# Side-chain swaps in a nanobody against a thioredoxin domain-containing protein

Target, a thioredoxin domain-containing protein from Desulfovibrio: MLSKKLMASFILASSMAAGIVPGMSAVANAVEVTEENLPKLLEKLFRERPELVMDVLRRQSESVLDIAQQGSNLRRQHSLEAQWAQDMKVTKTVKTEGRPVMGSPKAKVRIVAFSDFTCHFCQQASKTVDVILQEYGKDVSLVFKNMPLDDKGPANIASAYFVAISQQSEEKAWQFYKALFADRDKLIAEGETFLKKTAEGLGVDMKRLAKDVHSKKVTDIIAEDQMDAQKLGIEGTPYFLVNNLVVRGALPLDLFKSAIDMALKNSK

Starting nanobody, numbered sequentially along the chain: EVQLVESGGGLVQPGRSLTLSCAASGFTFSNVWSGWYRQAPGKQRELVAAILRKVIDYADSVKGRFTISRDNAKNSIYLQMNSLRPEDTALYYCAAAFRNNIRKYWGQGTQVTVSS

This is the structural model for those sequences.
């Protein structure tokens, strides 16, 4: 009881004014601070003296940014989880037979990547997917579907090289895939010269490759990938199917893992 | 300037056939993804048939009844629609997609109405 009155007097004692004549009872008409009225007193103080709050926030500006970023990340995660709950209800069919597979073909979660070797965000996403494949082991596999976007650069011929190499060796195709994304800037600058050097360095049969890259078989495989992209309404790269879950763009590792974990839970 | 012009729509009885045509200008169909979409009243536009080079795909609802083809000399694609049903009633659009959907062009559409 008494402590509540002492607290109120202490907080508002600086407002003691008028009637400070010695010997006068300058009973501070300080507002008693109680548990009941403190919220209103704080609200009034912050409304009348907003600089007090803003000065604290400015001194803690990096912490305020961290908190805002955490809230933004949680909102994004909740939105994606809601989208993926809807995605689970609709089976999405894509052609994967005869395609090279990284990881176990019996994996419970299959990542189908619609991607372009010259795309900056595809390069970024390939690093995220590499980490996922390492961490999830035999539970996750990758299938690459070609979606070359730039008709004026090396995107089309890079896809043709990947597909042609896969007809010789699945292992060499995945080594080629990694090499192209590792040196995307060289691919863009040097074009087919870089593709030939990379394939030769992997021990690819270069005479067969030269024949196959323009063959009907290779171009039809790429056309099948483009058909699936159109059927799914894909408008950009990278685009991933994590089983039925849709991942658009270069999703950060933690959020991509959330898609993998959700798909794994649903597959059991 | 890229243009797609559809023709061949109309009113037909169930079980009959129609052929839709789409002529292109400003590009050639030979190496460009192209296809037919349809939109029934109150429904979303759906892919019906598509062709890219020699790869062809159909919606399940039309498979075995509809045939897409391309004539490179006339720079046209066609949709042969056999055994038409009332649920095939829709506005049919010709479409071409460059760069895997980044640049998609549409015709104005041609109406197909299947009713007795």
């Amino acid at each position: 009881m008494l402590s509540k009155k002492l607290m109120a007097s202490f907080i508002l004692a600086s407002s003691m004014a008028a009637g400070i004549v010695p010997g006068m009872s300058a009973v501070a008409n300080a507002v008693e601070v109680t548990e009941e009225n403190l919220p209103k007193l704080l609200e009034k103080l912050f409304r009348e003296r907003p600089e007090l709050v803003m000065d604290v926030l400015r001194r803690q500006s990096e912490s305020v940014l961290d908190i805002a970023q955490q809230g933004s990340n949680l909102r994004r995660q909740h939105s994606l989880e809601a989208q993926w709950a809807q995605d689970m209800k609709v089976t999405k069919t894509v052609k994967t037979e005869g395609r090279p597979v990284m990881g176990s073909p019996k994996a419970k979660v299959r990542i189908v990547a619609f991607s372009d070797f010259t795309c900056h965000f595809c390069q970024q996403a390939s690093k995220t997917v590499d980490v996922i494949l390492q961490e999830y082991g035999k539970d996750v596999s990758l299938v690459f579907k070609n979606m070359p976007l730039d008709d004026k650069g090396p995107a089309n011929i890079a896809s043709a090289y990947f597909v042609a190499i896969s007809q010789q060796s699945e292992e060499k195709a995945w080594q080629f895939y990694k090499a192209l994304f590792a040196d995307r800037d060289k691919l863009i600058a040097e074009g087919e010269t870089f593709l030939k050097k990379t394939a030769e360095g992997l021990g690819v049969d270069m005479k067969r490759l030269a024949k196959d890259v323009h063959s009907k078989k290779v171009t039809d495989i790429i056309a099948e990938d483009q058909m699936d992209a159109q059927k799914l309404g894909i408008e950009g790269t990278p685009y991933f199917l994590v089983n039925n879950l849709v991942v658009r763009g270069a999703l950060p590792l933690d959020l991509f893992k959330s898609a993998i974990d959700m798909a794994l839970k649903n597959s059991k | 300037e890229v243009q797609l012009v559809e023709s061949g729509g109309g009113l037909v009885q169930p079980g009959r056939s129609l052929t839709l045509s789409c002529a292109a200008s400003g590009f050639t169909f030979s190496n460009v993804w192209s296809g037919w979409y349809r939109q029934a009243p109150g429904k979303q536009r759906e892919l019906v048939a598509a062709i890219l080079r020699k790869v062809i795909d159909y919606a399940d609802s039309v498979k075995g009844r509809f045939t897409i083809s391309r004539d490179n000399a006339k720079n046209s694609i066609y949709l042969q629609m056999n055994s038409l049903r009332p649920e095939d009633t829709a506005l049919y659009y010709c479409a071409a997609a460059f760069r895997n959907n980044i640049r998609k062009y549409w015709g104005q559409g041609t109406q197909v109405t299947v009713s007795s």

All structures and outcomes here were computed, and none was checked by experiment.

## 1. I56V + R99H

Following I56V + R99H, predicted binding was impaired. Ile56 in CDR2 had only grazed target Met227, and Arg99 in CDR3 the target's Pro148–Asp151 loop. The mutant could not be placed reliably, which such light contacts did not explain. The starting design remained the current lead.

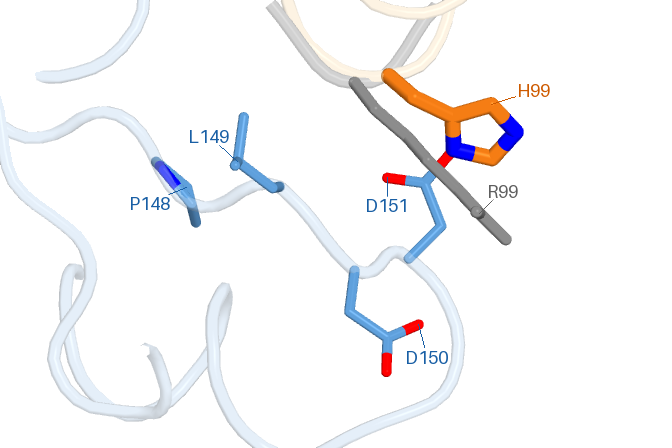
R99H beside target Pro148 to Asp151, with the old side chain gray, the new one orange and target residues blue. Only one of the repeated predictions is pictured each time, with dashes for its possible hydrogen bonds; the description keeps to bonds found in a majority of the models.

## 2. I56K + D57T + K104L

Predicted affinity for I56K + D57T + K104L was severely compromised, and no trustworthy pose emerged. The swaps removed binder Asp57's salt bridge to target Lys231 and binder Lys104's hydrogen bond to target Gln230. Either loss, or the new charge at 56, could have been responsible.

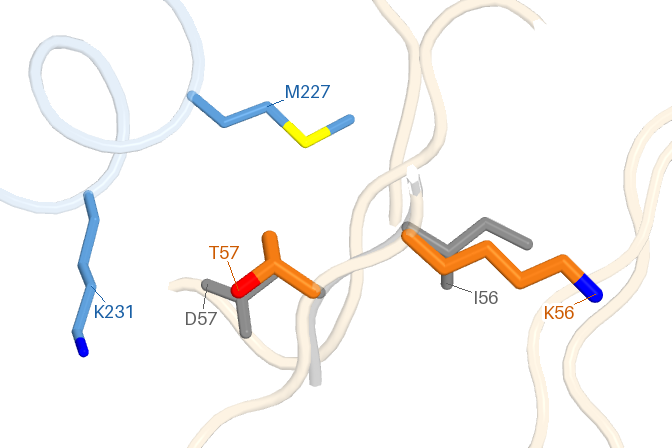
D57T and I56K with target Met227 and Lys231.

## 3. W33Q + N101W

With W33Q + N101W, the nanobody was predicted to be a far looser partner, with no settled position. Trp33 in CDR1 had covered target Met227 and Gln230, while binder Asn101 hydrogen-bonded to Gln230 and the target's Ile234 backbone. Lost aromatic packing and added bulk were both plausible causes.

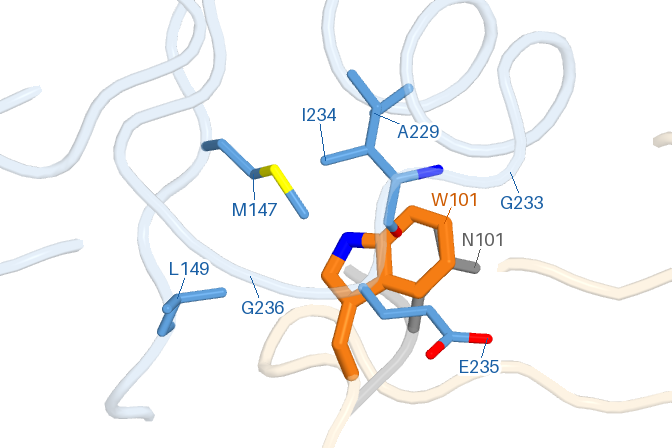
N101W laid onto the earlier design's pose, near target Met147, Leu149 and Ile234.

## 4. L52I + N100G + I102L

Following L52I + N100G + I102L, modelled binding improved, making this the current lead. Binder Ile52 still rested against target Ala223 and Gln226, and binder Leu102 against target Leu149. Gly100 gave up the asparagine's hydrogen bonds to target Gln226 and the Pro148 backbone, while binder Asp57 gained packing against target Lys231. Glycine may have let CDR3 sit more comfortably, but no swap was tested alone.

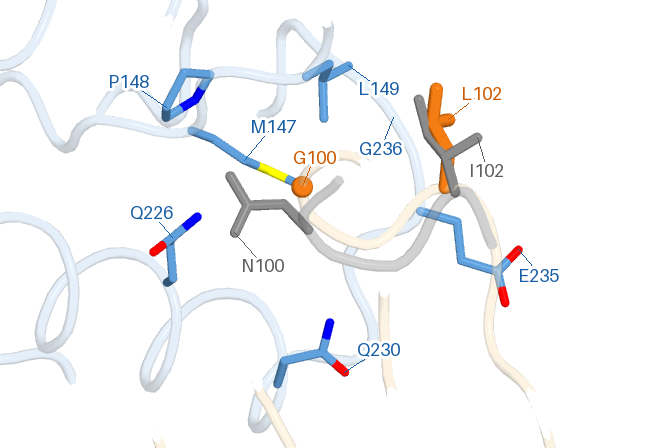
N100G and I102L with target Met147, Pro148, Leu149 and Gln226.

## 5. R99N + N101F

Computed affinity for R99N + N101F was compromised. Binder Asn99 made a backbone hydrogen bond to target Asp151. Binder Phe101 lay against target Met147, Gln226 and Gln230, but lost the hydrogen bond to Gln230. The new contacts apparently did not repay the removal of the old side chains.

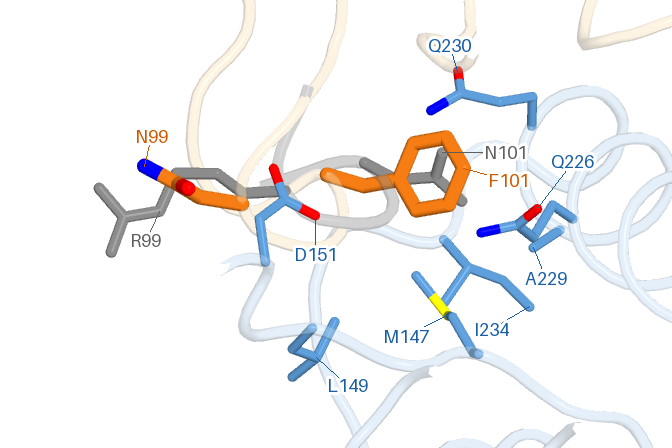
N101F and R99N with target Met147, Asp151, Gln226 and Gln230.

## 6. R53N + K54S

R53N + K54S made the nanobody a much tighter predicted partner, and both swaps were carried forward. Binder Arg53's salt bridge to target Asp220 and hydrogen bond to Thr219 disappeared, as did binder Val55's packing against target Met227. However, where Lys54 had merely brushed target Lys216, Ser54 hydrogen-bonded to both Lys216 and Asp220. A small hydroxyl probably suited this charged pair better than another lysine, although the swap at 53 may also have contributed.

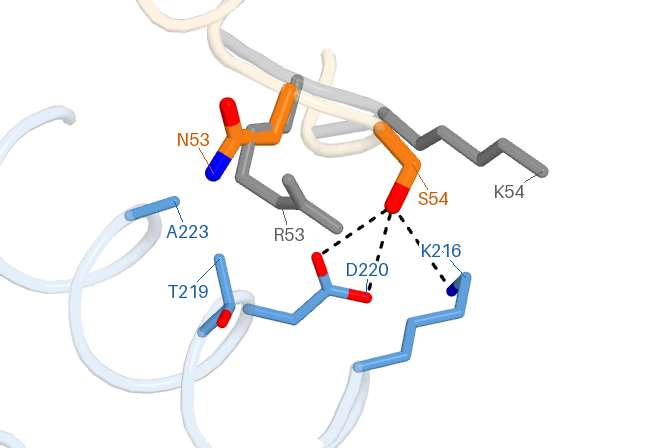
R53N and K54S with target Lys216, Thr219, Asp220 and Ala223.

## 7. F98I + N101H

Following F98I + N101H, predicted binding improved, and the mutant became the current lead. Neither new side chain held a steady target contact. Binder Asn101's interactions with target Met147, Gln230 and Ile234 were gone, and binder Leu102 left target Leu149.

Binder Arg99, however, now nestled against target Pro148 and Asp150 and hydrogen-bonded to the Pro148 backbone. The benefit seemed indirect, perhaps a reshaping of CDR3 that seated the arginine better.

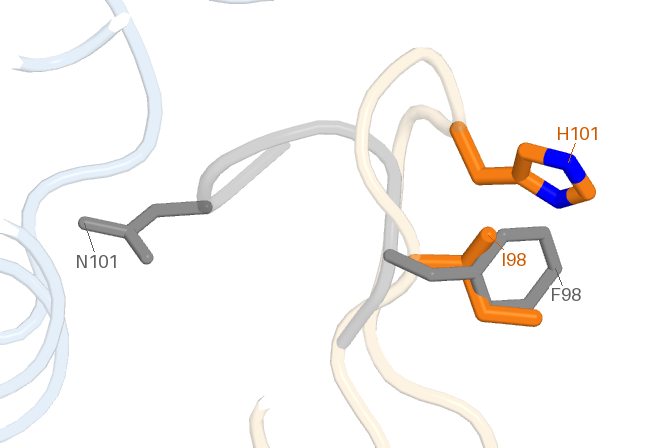
N101H and F98I, with the old binder laid onto the new pose and no target residue close enough to draw.

## 8. I52H + N53H + R99N

Expected affinity for I52H + N53H + R99N fell. Binder Arg99 had lain along the target's Pro148–Asp151 loop, salt-bridging Asp151 and hydrogen-bonding to target Asn156 and Gln226. The shorter Asn99 hardly reached the loop, and binder Gly100 lost its backbone bond to target Leu149. These losses probably outweighed the gains, which included a hydrogen bond from binder His52 to Gln226 and packing of binder His53 against target Thr219.

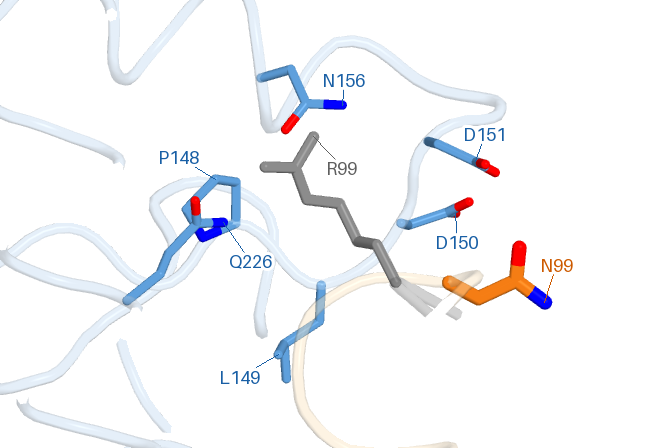
R99N with target Pro148 to Asp151, Asn156 and Gln226.

## 9. W33I + D57I + R99Y

With W33I + D57I + R99Y, the nanobody was modelled as a far looser partner, without a dependable pose. It had lost the indole over target Met227 and the salt bridges to target Lys231 and Asp151 together, so their costs could not be separated.

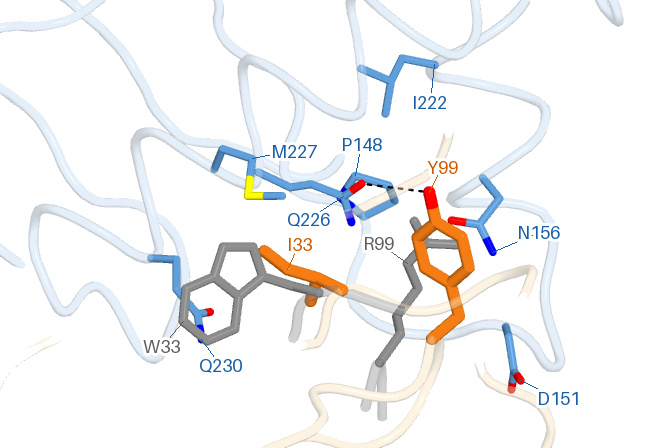
R99Y and W33I with target Asp151, Gln226, Met227 and Gln230.

## 10. I51W + N53Y

Following I51W + N53Y, computed binding was badly impaired. Binder Trp51 only skimmed target Met227, as isoleucine had, and binder Tyr53 added packing against target Thr219. Elsewhere, binder Ser54 and Arg99 lost their hydrogen bonds to target Lys216 and Pro148, respectively, suggesting that the larger rings shifted the nanobody.

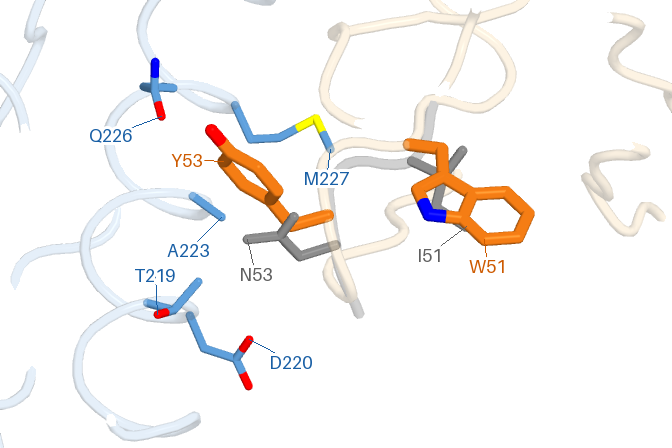
N53Y and I51W with target Thr219, Ala223 and Met227.

## 11. D57G + A97T

Predicted affinity for D57G + A97T dropped steeply. Binder Gly57 could neither salt-bridge target Lys231 nor cover Met227, while binder Thr97, like alanine, scarcely met target Gln230. Binder Trp33 also slipped off Met227, and Ser54 and Arg99 lost hydrogen bonds. The missing aspartate seemed the likelier cause, though it was not isolated.

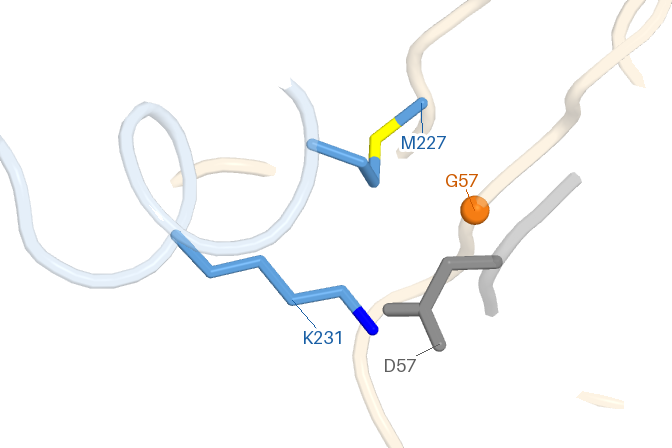
D57G with target Met227 and Lys231.

## 12. V55N + K104Y

V55N + K104Y gave a much looser predicted partner whose placement was uncertain. Binder Val55 had sat on the target helix among Asp220, Ala223, Glu224 and Met227, where a polar amide might be costly to bury. Replacing binder Lys104 also removed the amine that had bonded to target Gln230.

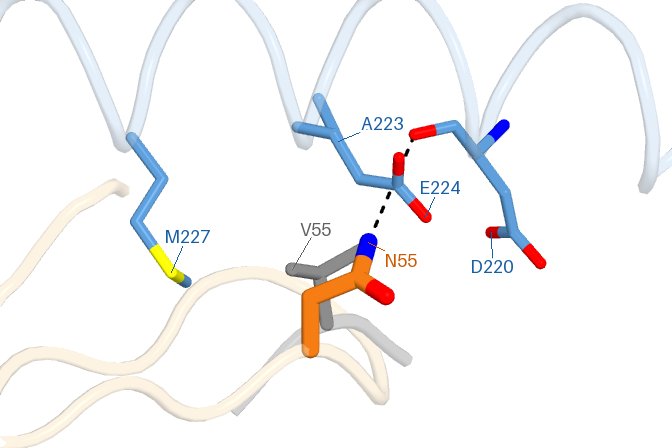
V55N with target Asp220, Ala223, Glu224 and Met227.

## 13. I51F + I52M + R99Y

Following I51F + I52M + R99Y, modelled binding was greatly weakened. Binder Phe51 stayed peripheral, and Met52 kept contact with target Ala223 but not Gln226. Binder Tyr99 touched target Asp151 and hydrogen-bonded to Gln226, but the neutral ring supplied neither arginine's salt bridge nor its broad hold on the loop, which probably mattered.

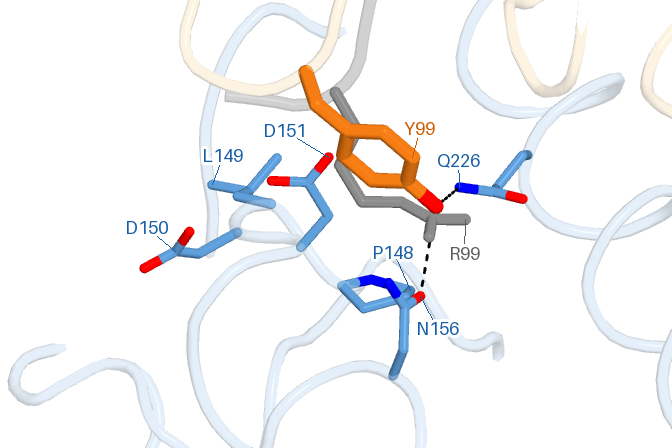
R99Y with target Pro148 to Asp151, Asn156 and Gln226.

## 14. W33Y + A97N

Computed affinity for W33Y + A97N was reduced. Binder Tyr33 preserved the packing against target Met227 and Gln230, and binder Asn97 added a hydrogen bond to Gln230. The contacts did not account for the decline.

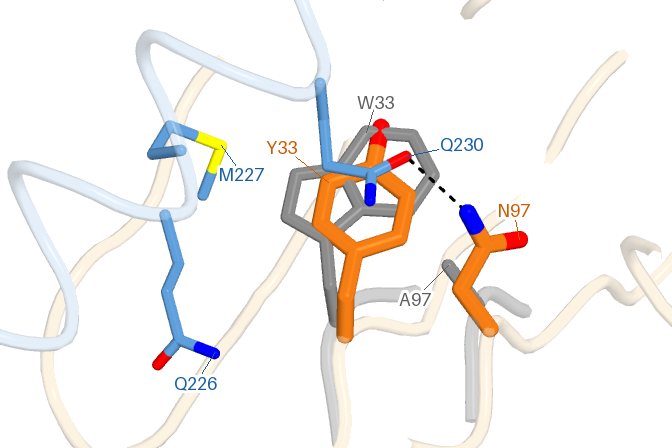
W33Y and A97N with target Gln226, Met227 and Gln230.

## 15. A50Q + R99T

With A50Q + R99T, the nanobody was expected to be a looser partner. Binder Thr99 still touched target Asp150 and Asp151, but without arginine's polar bonds. Binder Gln50 hydrogen-bonded to the target's Met227 backbone, while binder Trp33 lost its packing on that residue, possibly through crowding.

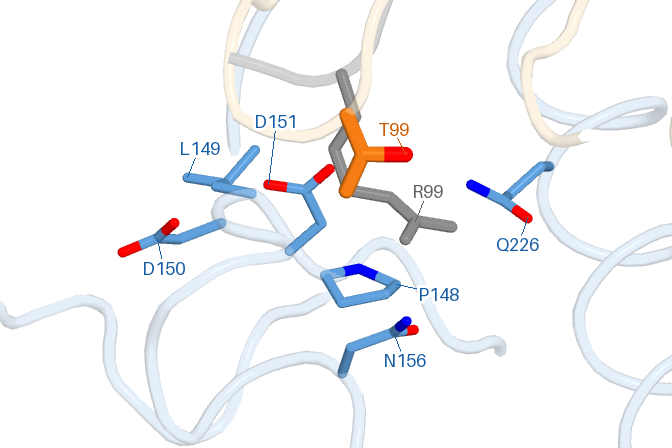
R99T with target Pro148 to Asp151, Asn156 and Gln226.

## 16. W33L + I52Q + K104Q

Following W33L + I52Q + K104Q, predicted binding was severely impaired and no reliable complex formed. The swaps shrank the side chain covering target Met227, made the one against target Ala223 polar, and neutralized the lysine bonded to target Gln230. Any of these could have undermined the fit along the helix.

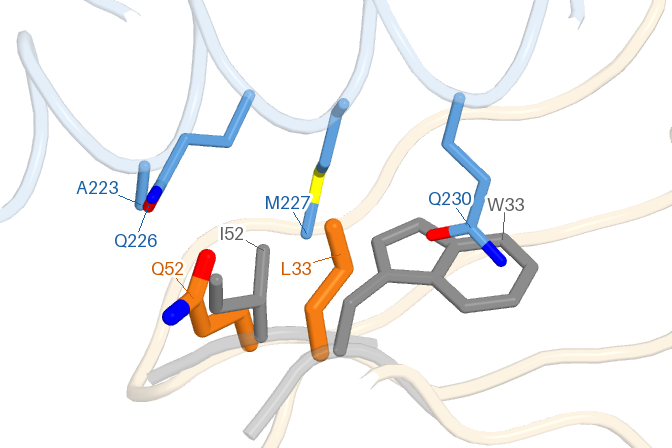
W33L and I52Q with target Ala223, Gln226, Met227 and Gln230.

## 17. I52L + G100Y

Modelled affinity for I52L + G100Y was heavily compromised. Binder Leu52 kept isoleucine's contacts. Binder Tyr100 lay against the target loop but lost glycine's backbone bond to Leu149, and binder Arg99 came away from target Pro148 and Leu149. The ring probably displaced the arginine.

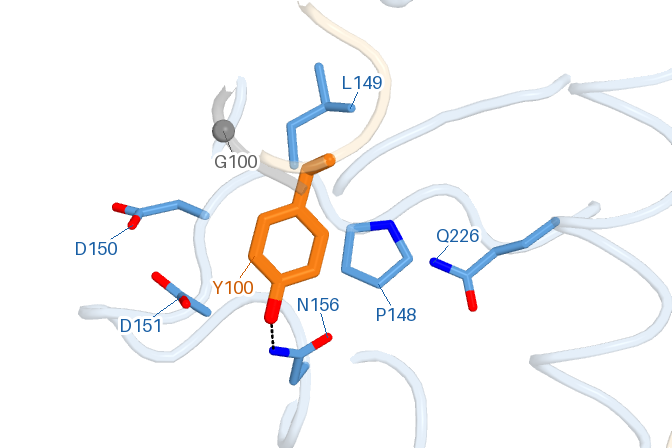
G100Y near target Pro148 to Asp151, with the old binder laid onto the new pose.

## The final design and what the target wanted

Mutant 7 was best overall, carrying L52I + R53N + K54S + F98I + N100G + N101H + I102L. It was confidently placed and predicted to bind far better than the starting nanobody.

Final sequence: EVQLVESGGGLVQPGRSLTLSCAASGFTFSNVWSGWYRQAPGKQRELVAAIINSVIDYADSVKGRFTISRDNAKNSIYLQMNSLRPEDTALYYCAAAIRGHLRKYWGQGTQVTVSS

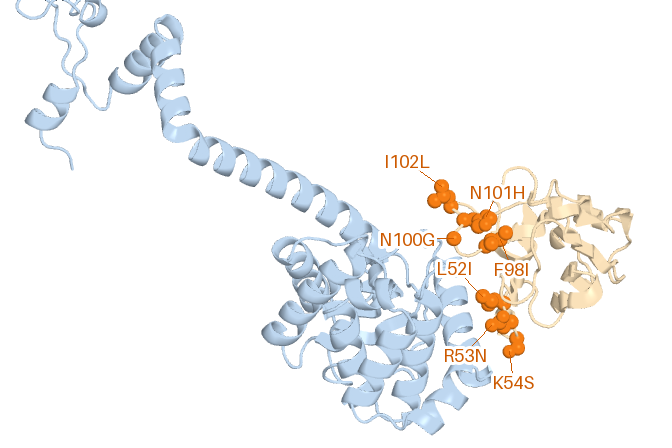
The whole final complex, with the target pale blue, the binder pale orange and side chains that differ from the start as orange spheres.

Along the target's helical face from Lys216 to Lys231, the predictions favored a hydrophobic center with polar ends. Binder Trp33 and the compact Ala50, Ile52 and Val55 covered the patch around target Ala223 and Met227. At one end, small neutral residues at binder 53 and 54 did better than the basic pair, with Ser54 bridging target Lys216 and Asp220. At the other, binder Asp57 paired with target Lys231, and binder Lys104 donated a hydrogen bond to target Gln230.

At the target's Pro148–Asp151 loop, the predictions favored a long, positive arginine at binder 99 beside a glycine at 100, whose backbone bonded to target Leu149.

Because swaps always came in groups, these preferences remained inferences. The predictions argued against replacing binder Trp33, Val55, Asp57, Arg99 or Lys104, and against large rings at 51, 53 or 100, even where they offered new contacts.